Designing a minibinder for an RlpA-like barrel domain

How can a small helical protein hold on to a surface where aromatic rings lie among charged side chains? Covering the rings sheds water favorably, but burying a charge is costly unless it finds a partner. This site, built of strands and loops, belongs to the RlpA-like protein double-psi beta-barrel domain-containing protein from Candidatus Kaiserbacteria.

Target sequence: MKKTYVVVMAAISYLALTTTTYARVETCMASWYGPGFNGRLMANGRPFNQDNPNLAAHKSLPFGTKLVITNLNNGKTHKTTVTDRGPYVKGRCVDVSRAGAIKLGFISRGHTRVRVQIVK

Starting binder, 87 residues: MSALERFKRRVGLGLGSFLYYDAKNEGIDLENDDAILSDEDIVKLLKILMKNGVLEDEEDVKEFAEKVMDKNVTVKEYLEKLEEFIQ

In silico complex, binder last:
């Protein structure tokens, strides 16, 4: 086996180990759910309510995962819970309810840059 | 459970809802699992996906169109292929 393969395999194992010991942190664009979704079932099987700030969409995090979202434009933070899947647009990793967007201070802009941290 | 309901539960409320309503506005019934989508229907659905940012560039559009155009896909098969493509 060539030395290149051994070094690459060792590096992959080290990265996998180090990533499993750190809290997941992402920087991305956030948006919020527009009108017309109240009462519709989210991917977790529960009904959406725009006035509930404890709802978030994420493409892959398990339902029930707690997040701290920081709006990088104004510094506001908001704790919420993964309840839905999506978004599927490059650069956007989280959608929040209207109430969540109010707490984060980006309701009129429609989107903002955020830091997303998993709470253990 | 219909393919559309299963799709919404797997891909989330946002994508499932805008796809359903925009398709319905174009005369496409995504609630009928067994309906065969014409190439004209698929073109309309591709435009809906582009408008909403799901397919961002020509390569994404060409790659996905190759999976669904000229294949006599049903609504159910279309939704399954779309789910697979975006995941």
């Amino acid at each position: 086996m060539k030395k290149t393969y051994v070094v690459v395999m060792a590096a992959i194992s080290y990265l996998a180990l180090t990533t499993t010991t750190y809290a997941r942190v992402e920087t991305c664009m956030a948006s919020w759910y527009g009108p017309g979704f109240n009462g519709r079932l989210m991917a977790n099987g529960r009904p959406f309510n725009q006035d509930n700030p404890n709802l978030a969409a994420h493409k892959s995090l398990p339902f029930g995962t707690k997040l701290v979202i920081t709006n990088l434009n104004n510094g506001k933070t908001h704790k919420t819970t993964v309840t839905d899947r999506g978004p599927y647009v490059k650069g956007r990793c989280v959608d929040v309810s209207r109430a969540g967007a109010i707490k984060l201070g980006f309701i009129s802009r429609g989107h903002t840059r955020v830091r997303v941290q998993i709470v253990k | 459970m219909s393919a559309l309901e299963r799709f919404k539960r797997r891909v989330g409320l946002g994508l499932g809802s805008f796809l359903y309503y925009d398709a319905k506005n174009e005369g496409i019934d995504l609630e009928n699992d067994d309906a065969i989508l014409s190439d004209e229907d698929i073109v309309k659905l591709l435009k809906i996906l582009m408008k909403n940012g799901v397919l961002e560039d020509e390569e994404d559009v060409k790659e996905f169109a190759e999976k669904v155009m000229d294949k006599n896909v049903t609504v159910k098969e279309y939704l399954e292929k779309l789910e697979e493509f975006i995941q």

All structures and binding changes here are computed predictions, not measurements. Each variant is made from, and compared with, the current lead, initially the starting binder.

Variant 1. Problem: The starting binder has no reliable placement on the target. What does V to F at position 11, in helix 1, do? Solution: The modelled interface deteriorates, and V11 stays. Placement remains uncertain, so no contacts explain the result.

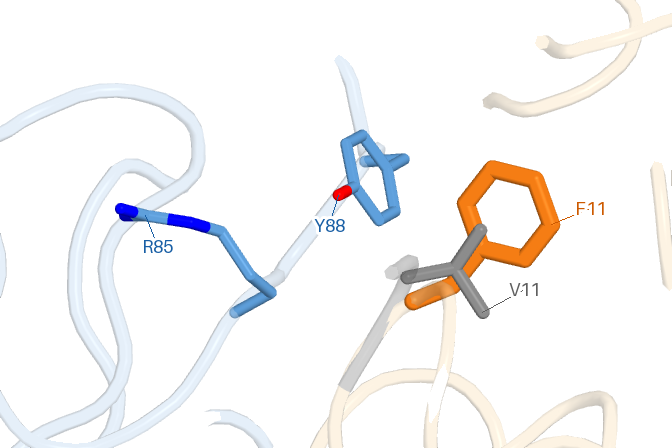
V to F at position 11 near target R85 and Y88, with the old side chain gray, the new orange and target residues blue. Each close-up shows one of several predicted models, with close polar atoms joined by dashes; a bond that most other predictions lack is treated as absent in the text.

Variant 2. Problem: With contacts still undefined, what follows from V to Y at position 11, E to K at loop position 56 and I to L at position 86, in helix 5? Solution: Together they make the modelled interface deteriorate, and none is kept. Without a dependable pose, the cause is unclear.

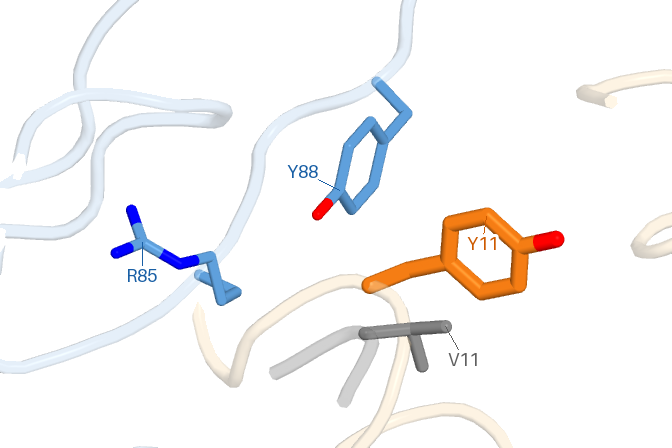
V to Y at position 11, near target R85 and Y88.

Variant 3. Problem: Binder G14, in helix 2, has no side chain or assignable contacts. What about G to R at position 14? Solution: The modelled interface improves greatly, and this becomes the current lead. A defined pose emerges, with R14 forming a salt bridge to target D95, hydrogen bonding to S31 and lying against Y33. These interactions probably anchor the binder, outweighing repulsion from nearby target R92.

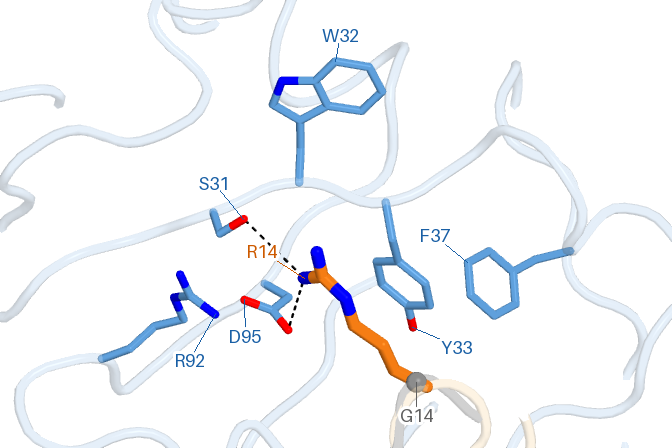
G to R at position 14, among target S31, Y33, R92 and D95.

Variant 4. Problem: Binder Y21, in helix 2, rests against target R40, while binder I86 contacts target Y88 and makes a backbone hydrogen bond to K59. How do Y to D at position 21 and I to V at position 86 fare? Solution: The modelled interface improves, and both carry forward. D21 forms a salt bridge with target R40, and V86 preserves the earlier contacts. Binder L13, S17 and E56 gain interactions with target Y33, R40 and K90, respectively. Charge pairing plausibly helps, though neither substitution is tested alone.

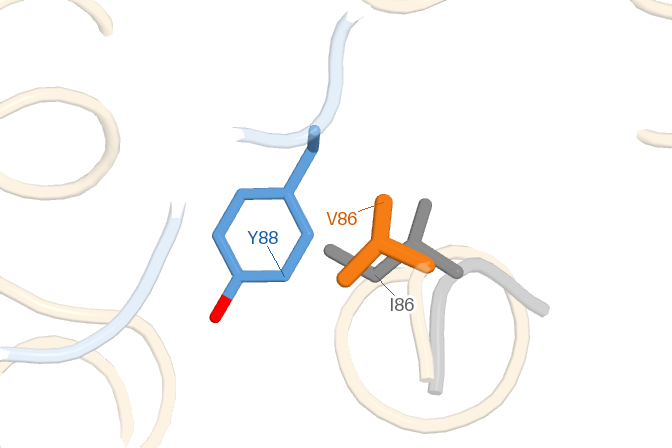
I to V at position 86, beside target Y88.

Variant 5. Problem: Binder E56 lies against target K90, and binder V86 meets target Y88 and K59. What comes of E to K at position 56 with V to A at position 86? Solution: The modelled interface deteriorates sharply, and both are dropped. The substituted positions keep their contacts, but binder D57 and D60 lose their salt bridges to target K90. An added positive charge may disrupt that acidic cluster, although alanine could also contribute.

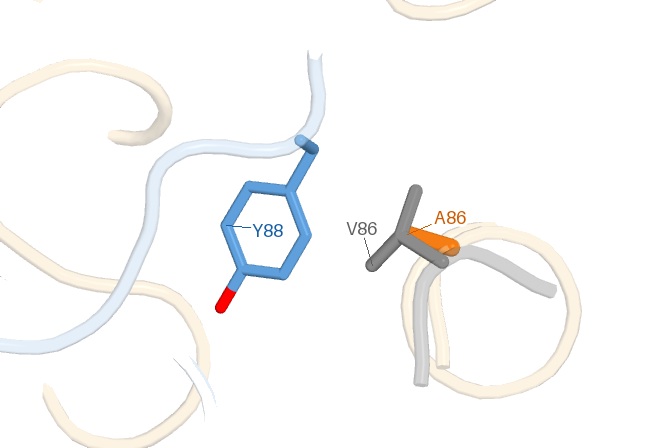
V to A at position 86, beside target Y88.

Variant 6. Problem: Binder V11 touches target Y88 and makes a backbone hydrogen bond to it. Does V to I at position 11 matter? Solution: Yes, the modelled interface deteriorates, so valine remains. Isoleucine makes the same contacts, leaving the difference unexplained.

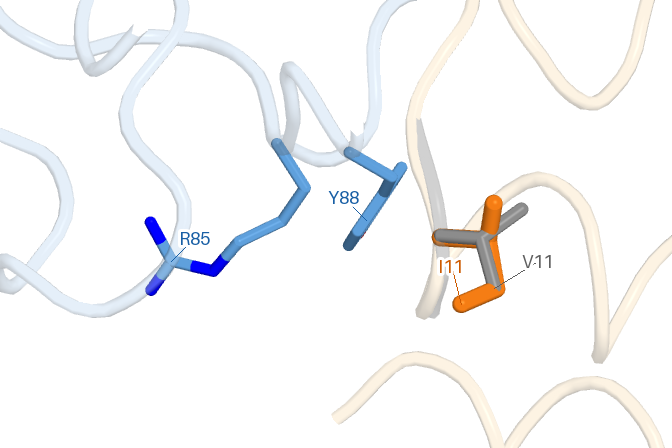
V to I at position 11, near target R85 and Y88.

Variant 7. Problem: In helix 2, binder L13 nestles among target Y33, F37, R40, M42 and F48, with a backbone hydrogen bond to D84. Binder S17 touches target F37 and hydrogen bonds to R40, and binder E56 meets target K90. What happens with L to F at position 13, S to D at position 17 and E to L at position 56? Solution: The modelled interface deteriorates severely, and the current lead stands. No reliable pose survives. Phenylalanine may overfill the leucine's pocket, but the three effects cannot be separated.

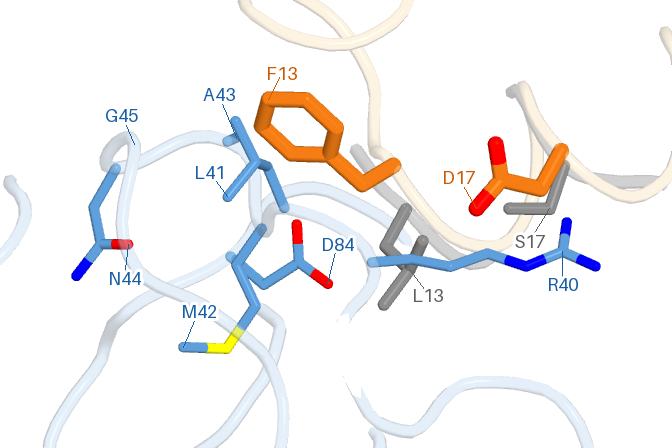
L to F at position 13 and S to D at position 17, overlaid on the earlier pose near target R40, M42 and D84.

Variant 8. Problem: Binder V11 engages target Y88, and binder S17 engages target F37 and R40. What about V to F at position 11 plus S to N at position 17? Solution: The pair is discarded, as the modelled interface deteriorates greatly. Placement becomes uncertain, perhaps because larger side chains fit poorly at one or both positions.

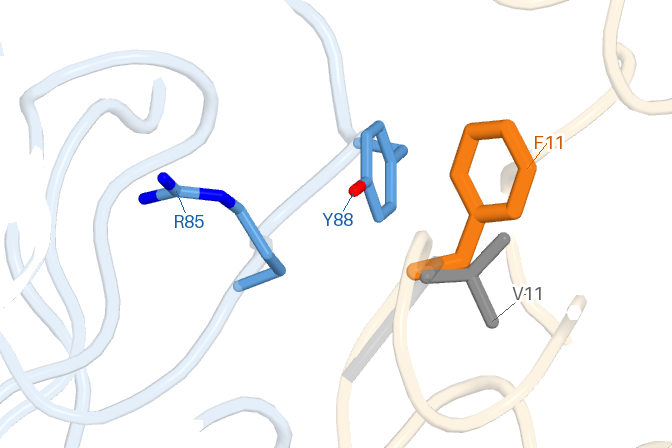
V to F at position 11, near target R85 and Y88.

Variant 9. Problem: Binder L13 occupies its largely nonpolar pocket, and E56 adjoins target K90. How do L to D at position 13 and E to D at position 56 fare? Solution: The modelled interface deteriorates steeply, and neither is retained. The binder has no settled pose. Burying a carboxylate in the pocket is the likelier cause, since position 56 keeps its charge.

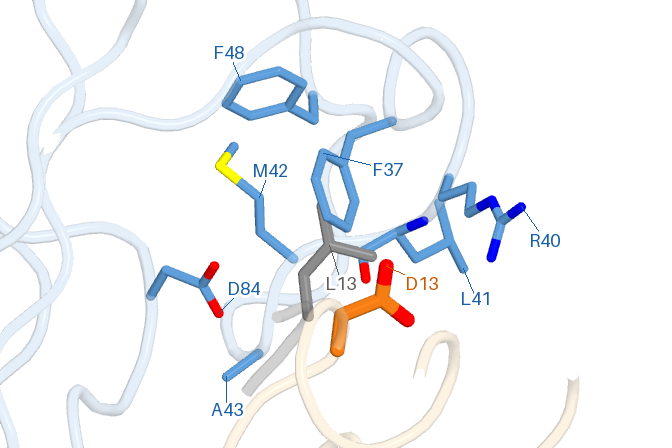
L to D at position 13, overlaid on the earlier pose among target F37, M42 and F48.

Variant 10. Problem: Binder L15, in helix 2, leans on target Y88, and the binder's terminal Q87 makes a backbone hydrogen bond to target K59. What do L to Y at position 15 and Q to F at position 87 do? Solution: With both, the modelled interface deteriorates greatly, leaving the current lead unchanged. No trustworthy pose remains. Crowding around target Y88 is possible, though either ring could be responsible.

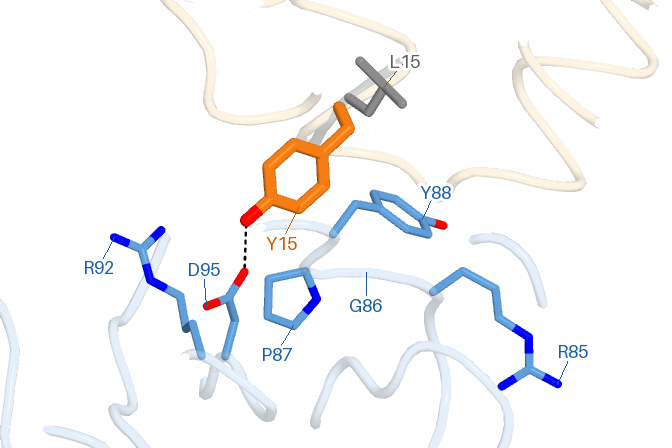
L to Y at position 15, near target Y88, R92 and D95.

Variant 11. Problem: Binder R10, in helix 1, grazes target R85 and Y88; binder D21 pairs with target R40; and binder G53, in a loop, skims target Y88 and V89. What follows from R to I at position 10, D to S at position 21 and G to L at position 53? Solution: The modelled interface deteriorates sharply, and all are dropped. I10 keeps the faint contacts and L53 settles against target V89, but binder S21 loses target R40 and binder L13 loses target Y33. The missing salt bridge may outweigh the new packing.

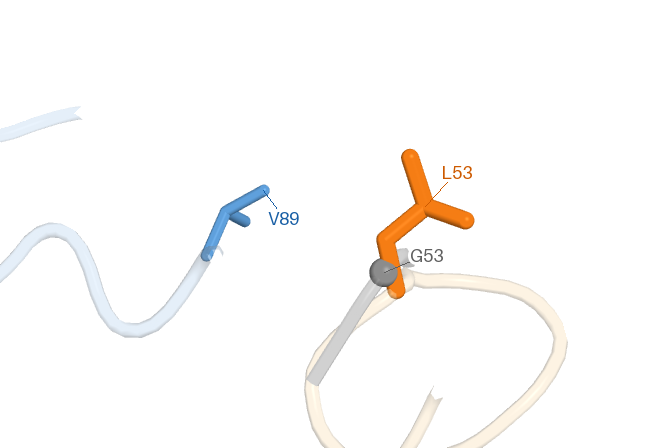
G to L at position 53, beside target V89.

Variant 12. Problem: Binder E56 contacts target K90, and binder V86 contacts target Y88 and K59. What if E to K at position 56 accompanies V to I at position 86? Solution: Neither is kept, because the modelled interface deteriorates greatly. K56 still touches target K90, but binder D57 and D60 lose their salt bridges, and I86 loses the hydrogen bond to target K59. The same bridges break in variant 5, which points toward the shared lysine without isolating it.

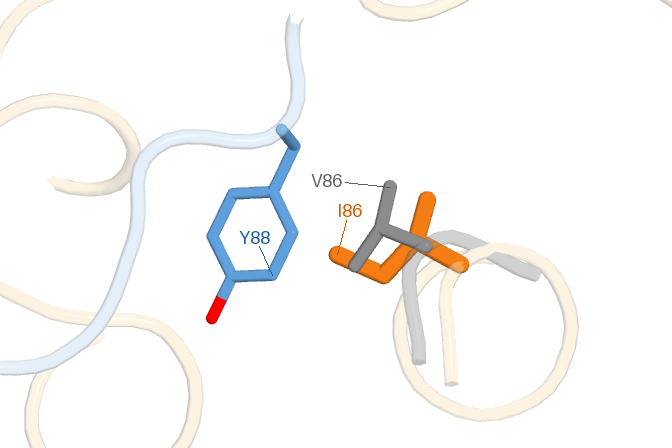
V to I at position 86, beside target Y88.

Variant 13. Problem: Binder V43, in helix 3, has no lasting target contact. What does V to I at position 43 do? Solution: The modelled interface is essentially unchanged, and the current lead stays. Isoleucine also finds no regular partner, which probably explains the indifference.

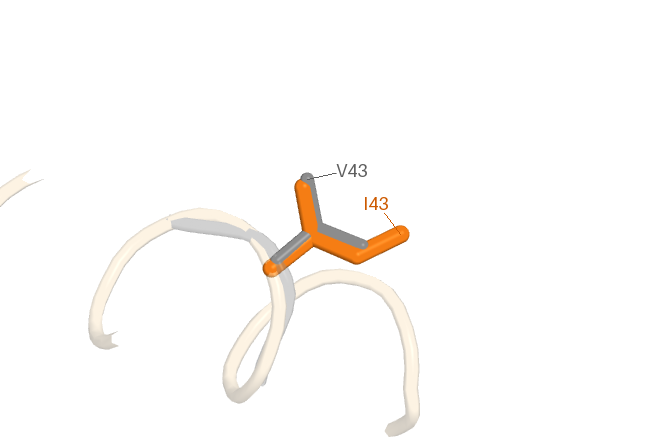
V to I at position 43, with no target residue close enough to draw.

Variant 14. Problem: Binder R9, in helix 1, only brushes target A43. How does R to Y at position 9 fare? Solution: The modelled interface deteriorates severely, so arginine remains. The pose becomes unreliable, an effect that so faint a contact does not explain.

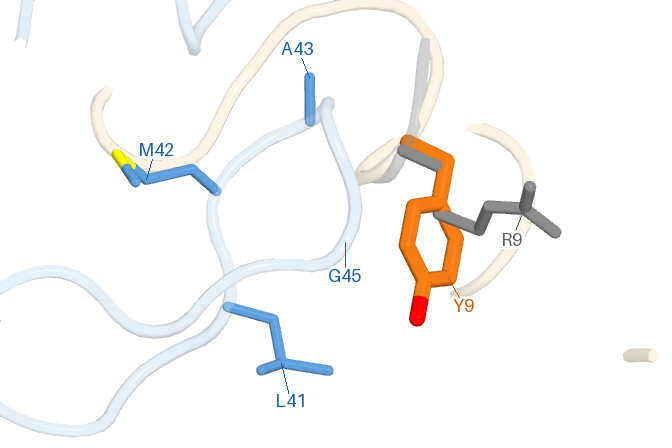
R to Y at position 9, near target L41, M42, A43 and G45.

Variant 15. Problem: Binder K8, in helix 1, and V43 lack persistent target contacts, while R10 grazes target R85 and Y88. What comes of K to V at position 8, R to K at position 10 and V to I at position 43? Solution: The modelled interface improves, and all three enter the current lead. V8 lightly touches target L41 and A43, binder K10 keeps the glancing contacts, and I43 stays unengaged. Binder L13 trades target Y33 for L41, and binder R14 gains target F37. Since the position 43 substitution is neutral alone, the helix 1 changes probably matter more.

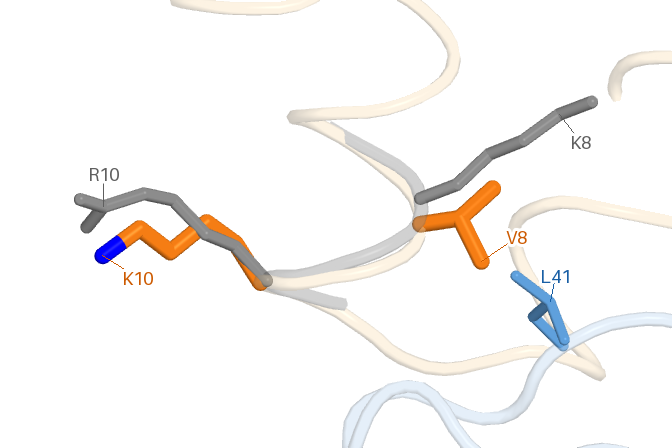
R to K at position 10 and K to V at position 8, with target L41.

Variant 16. Problem: Binder D21 pairs with target R40, and binder V86 meets target Y88 and K59. What about D to Y at position 21 with V to I at position 86? Solution: Here the modelled interface deteriorates, so D21 and V86 stay. Y21 touches and hydrogen bonds to target R40 but cannot form a salt bridge. Binder S17 and I86 lose their hydrogen bonds, and L13 loses target L41. These losses seemingly outweigh binder R9's new packing against target A43 and G45.

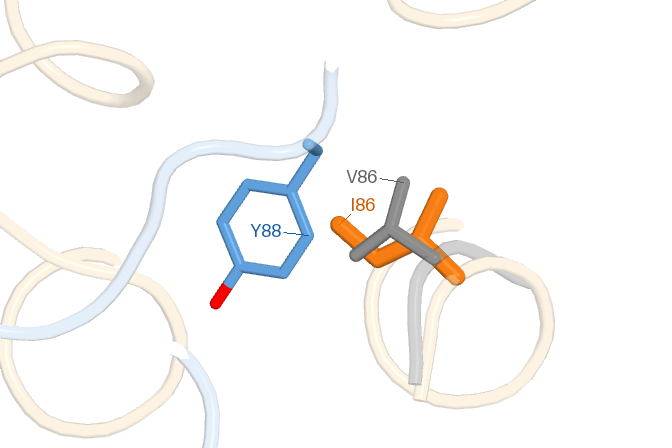
V to I at position 86, beside target Y88.

Variant 17. Problem: Binder F18, in helix 2, has no consistent target partner. What does F to R at position 18 bring? Solution: The modelled interface deteriorates, and phenylalanine is retained. R18 reaches target F37 while binder R14 loses it, suggesting that the two arginines compete.

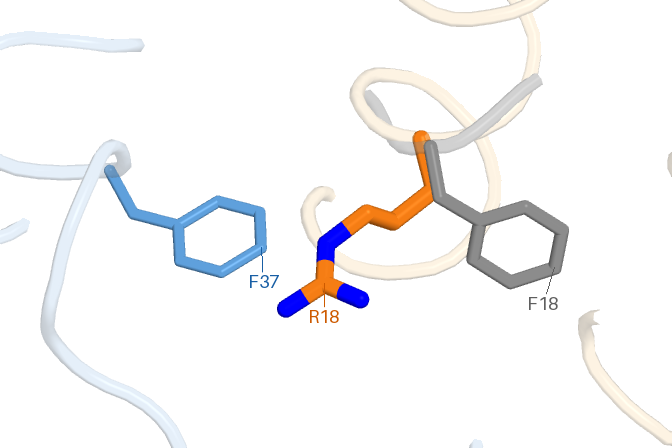
F to R at position 18, beside target F37.

Variant 18. Problem: Binder Y78, in helix 5, makes no sustained target contact. Does Y to F at position 78 matter? Solution: The modelled interface holds about level, and the substitution is not adopted. Binder F18 gains contact with target F37, but binder F78 remains unengaged, so the hydroxyl appears dispensable.

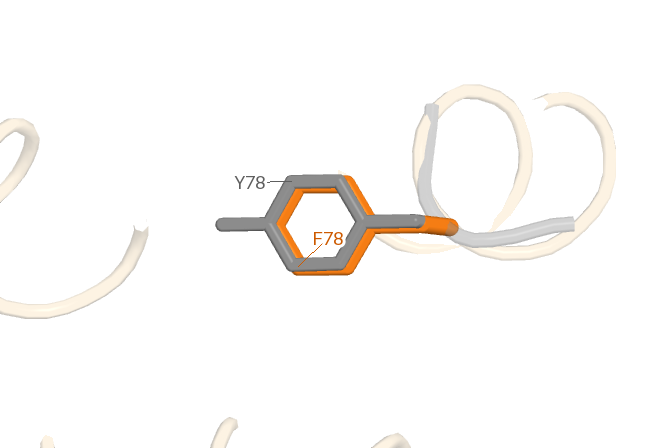
Y to F at position 78, with no target residue close enough to draw.

The best design overall is variant 15, whose modelled interface is confidently placed and greatly improved over the start. Its substituted residues are V8, K10, R14, D21, I43 and V86.

Final sequence: MSALERFVRKVGLRLGSFLYDDAKNEGIDLENDDAILSDEDIIKLLKILMKNGVLEDEEDVKEFAEKVMDKNVTVKEYLEKLEEFVQ

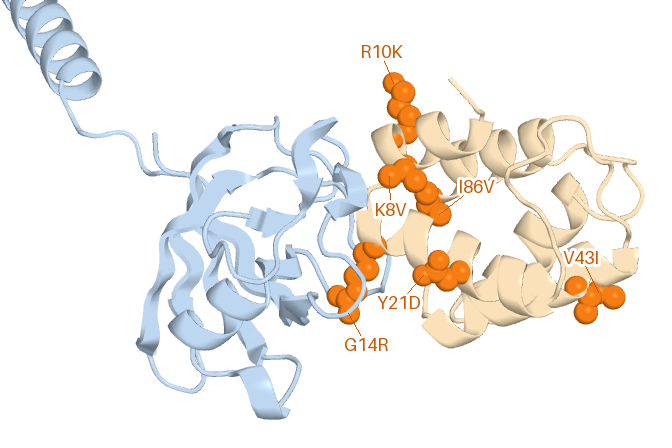
The final complex, with the target pale blue, the binder pale orange and side chains that differ from the start as orange spheres.

What does this target want? The predictions favor an interface centred on binder helix 2. Best supported is arginine at position 14, reaching target D95, S31 and the W32 backbone while lying against Y33 and F37. Around it, they favor leucine at 13 for the nonpolar pocket, with a small polar serine at 17 and an acid at 21 for target R40. Aliphatic binder residues V11, L15 and V86 surround target Y88, while acidic binder residues E56, D57 and D60 meet target K90.

The predictions disfavor larger residues at binder position 11, tyrosine at 9 and arginine at 18. Less certainly, because the evidence comes from combined substitutions, they argue against charge or a ring at 13, a ring at 15, lysine at 56 and removing the acid at 21.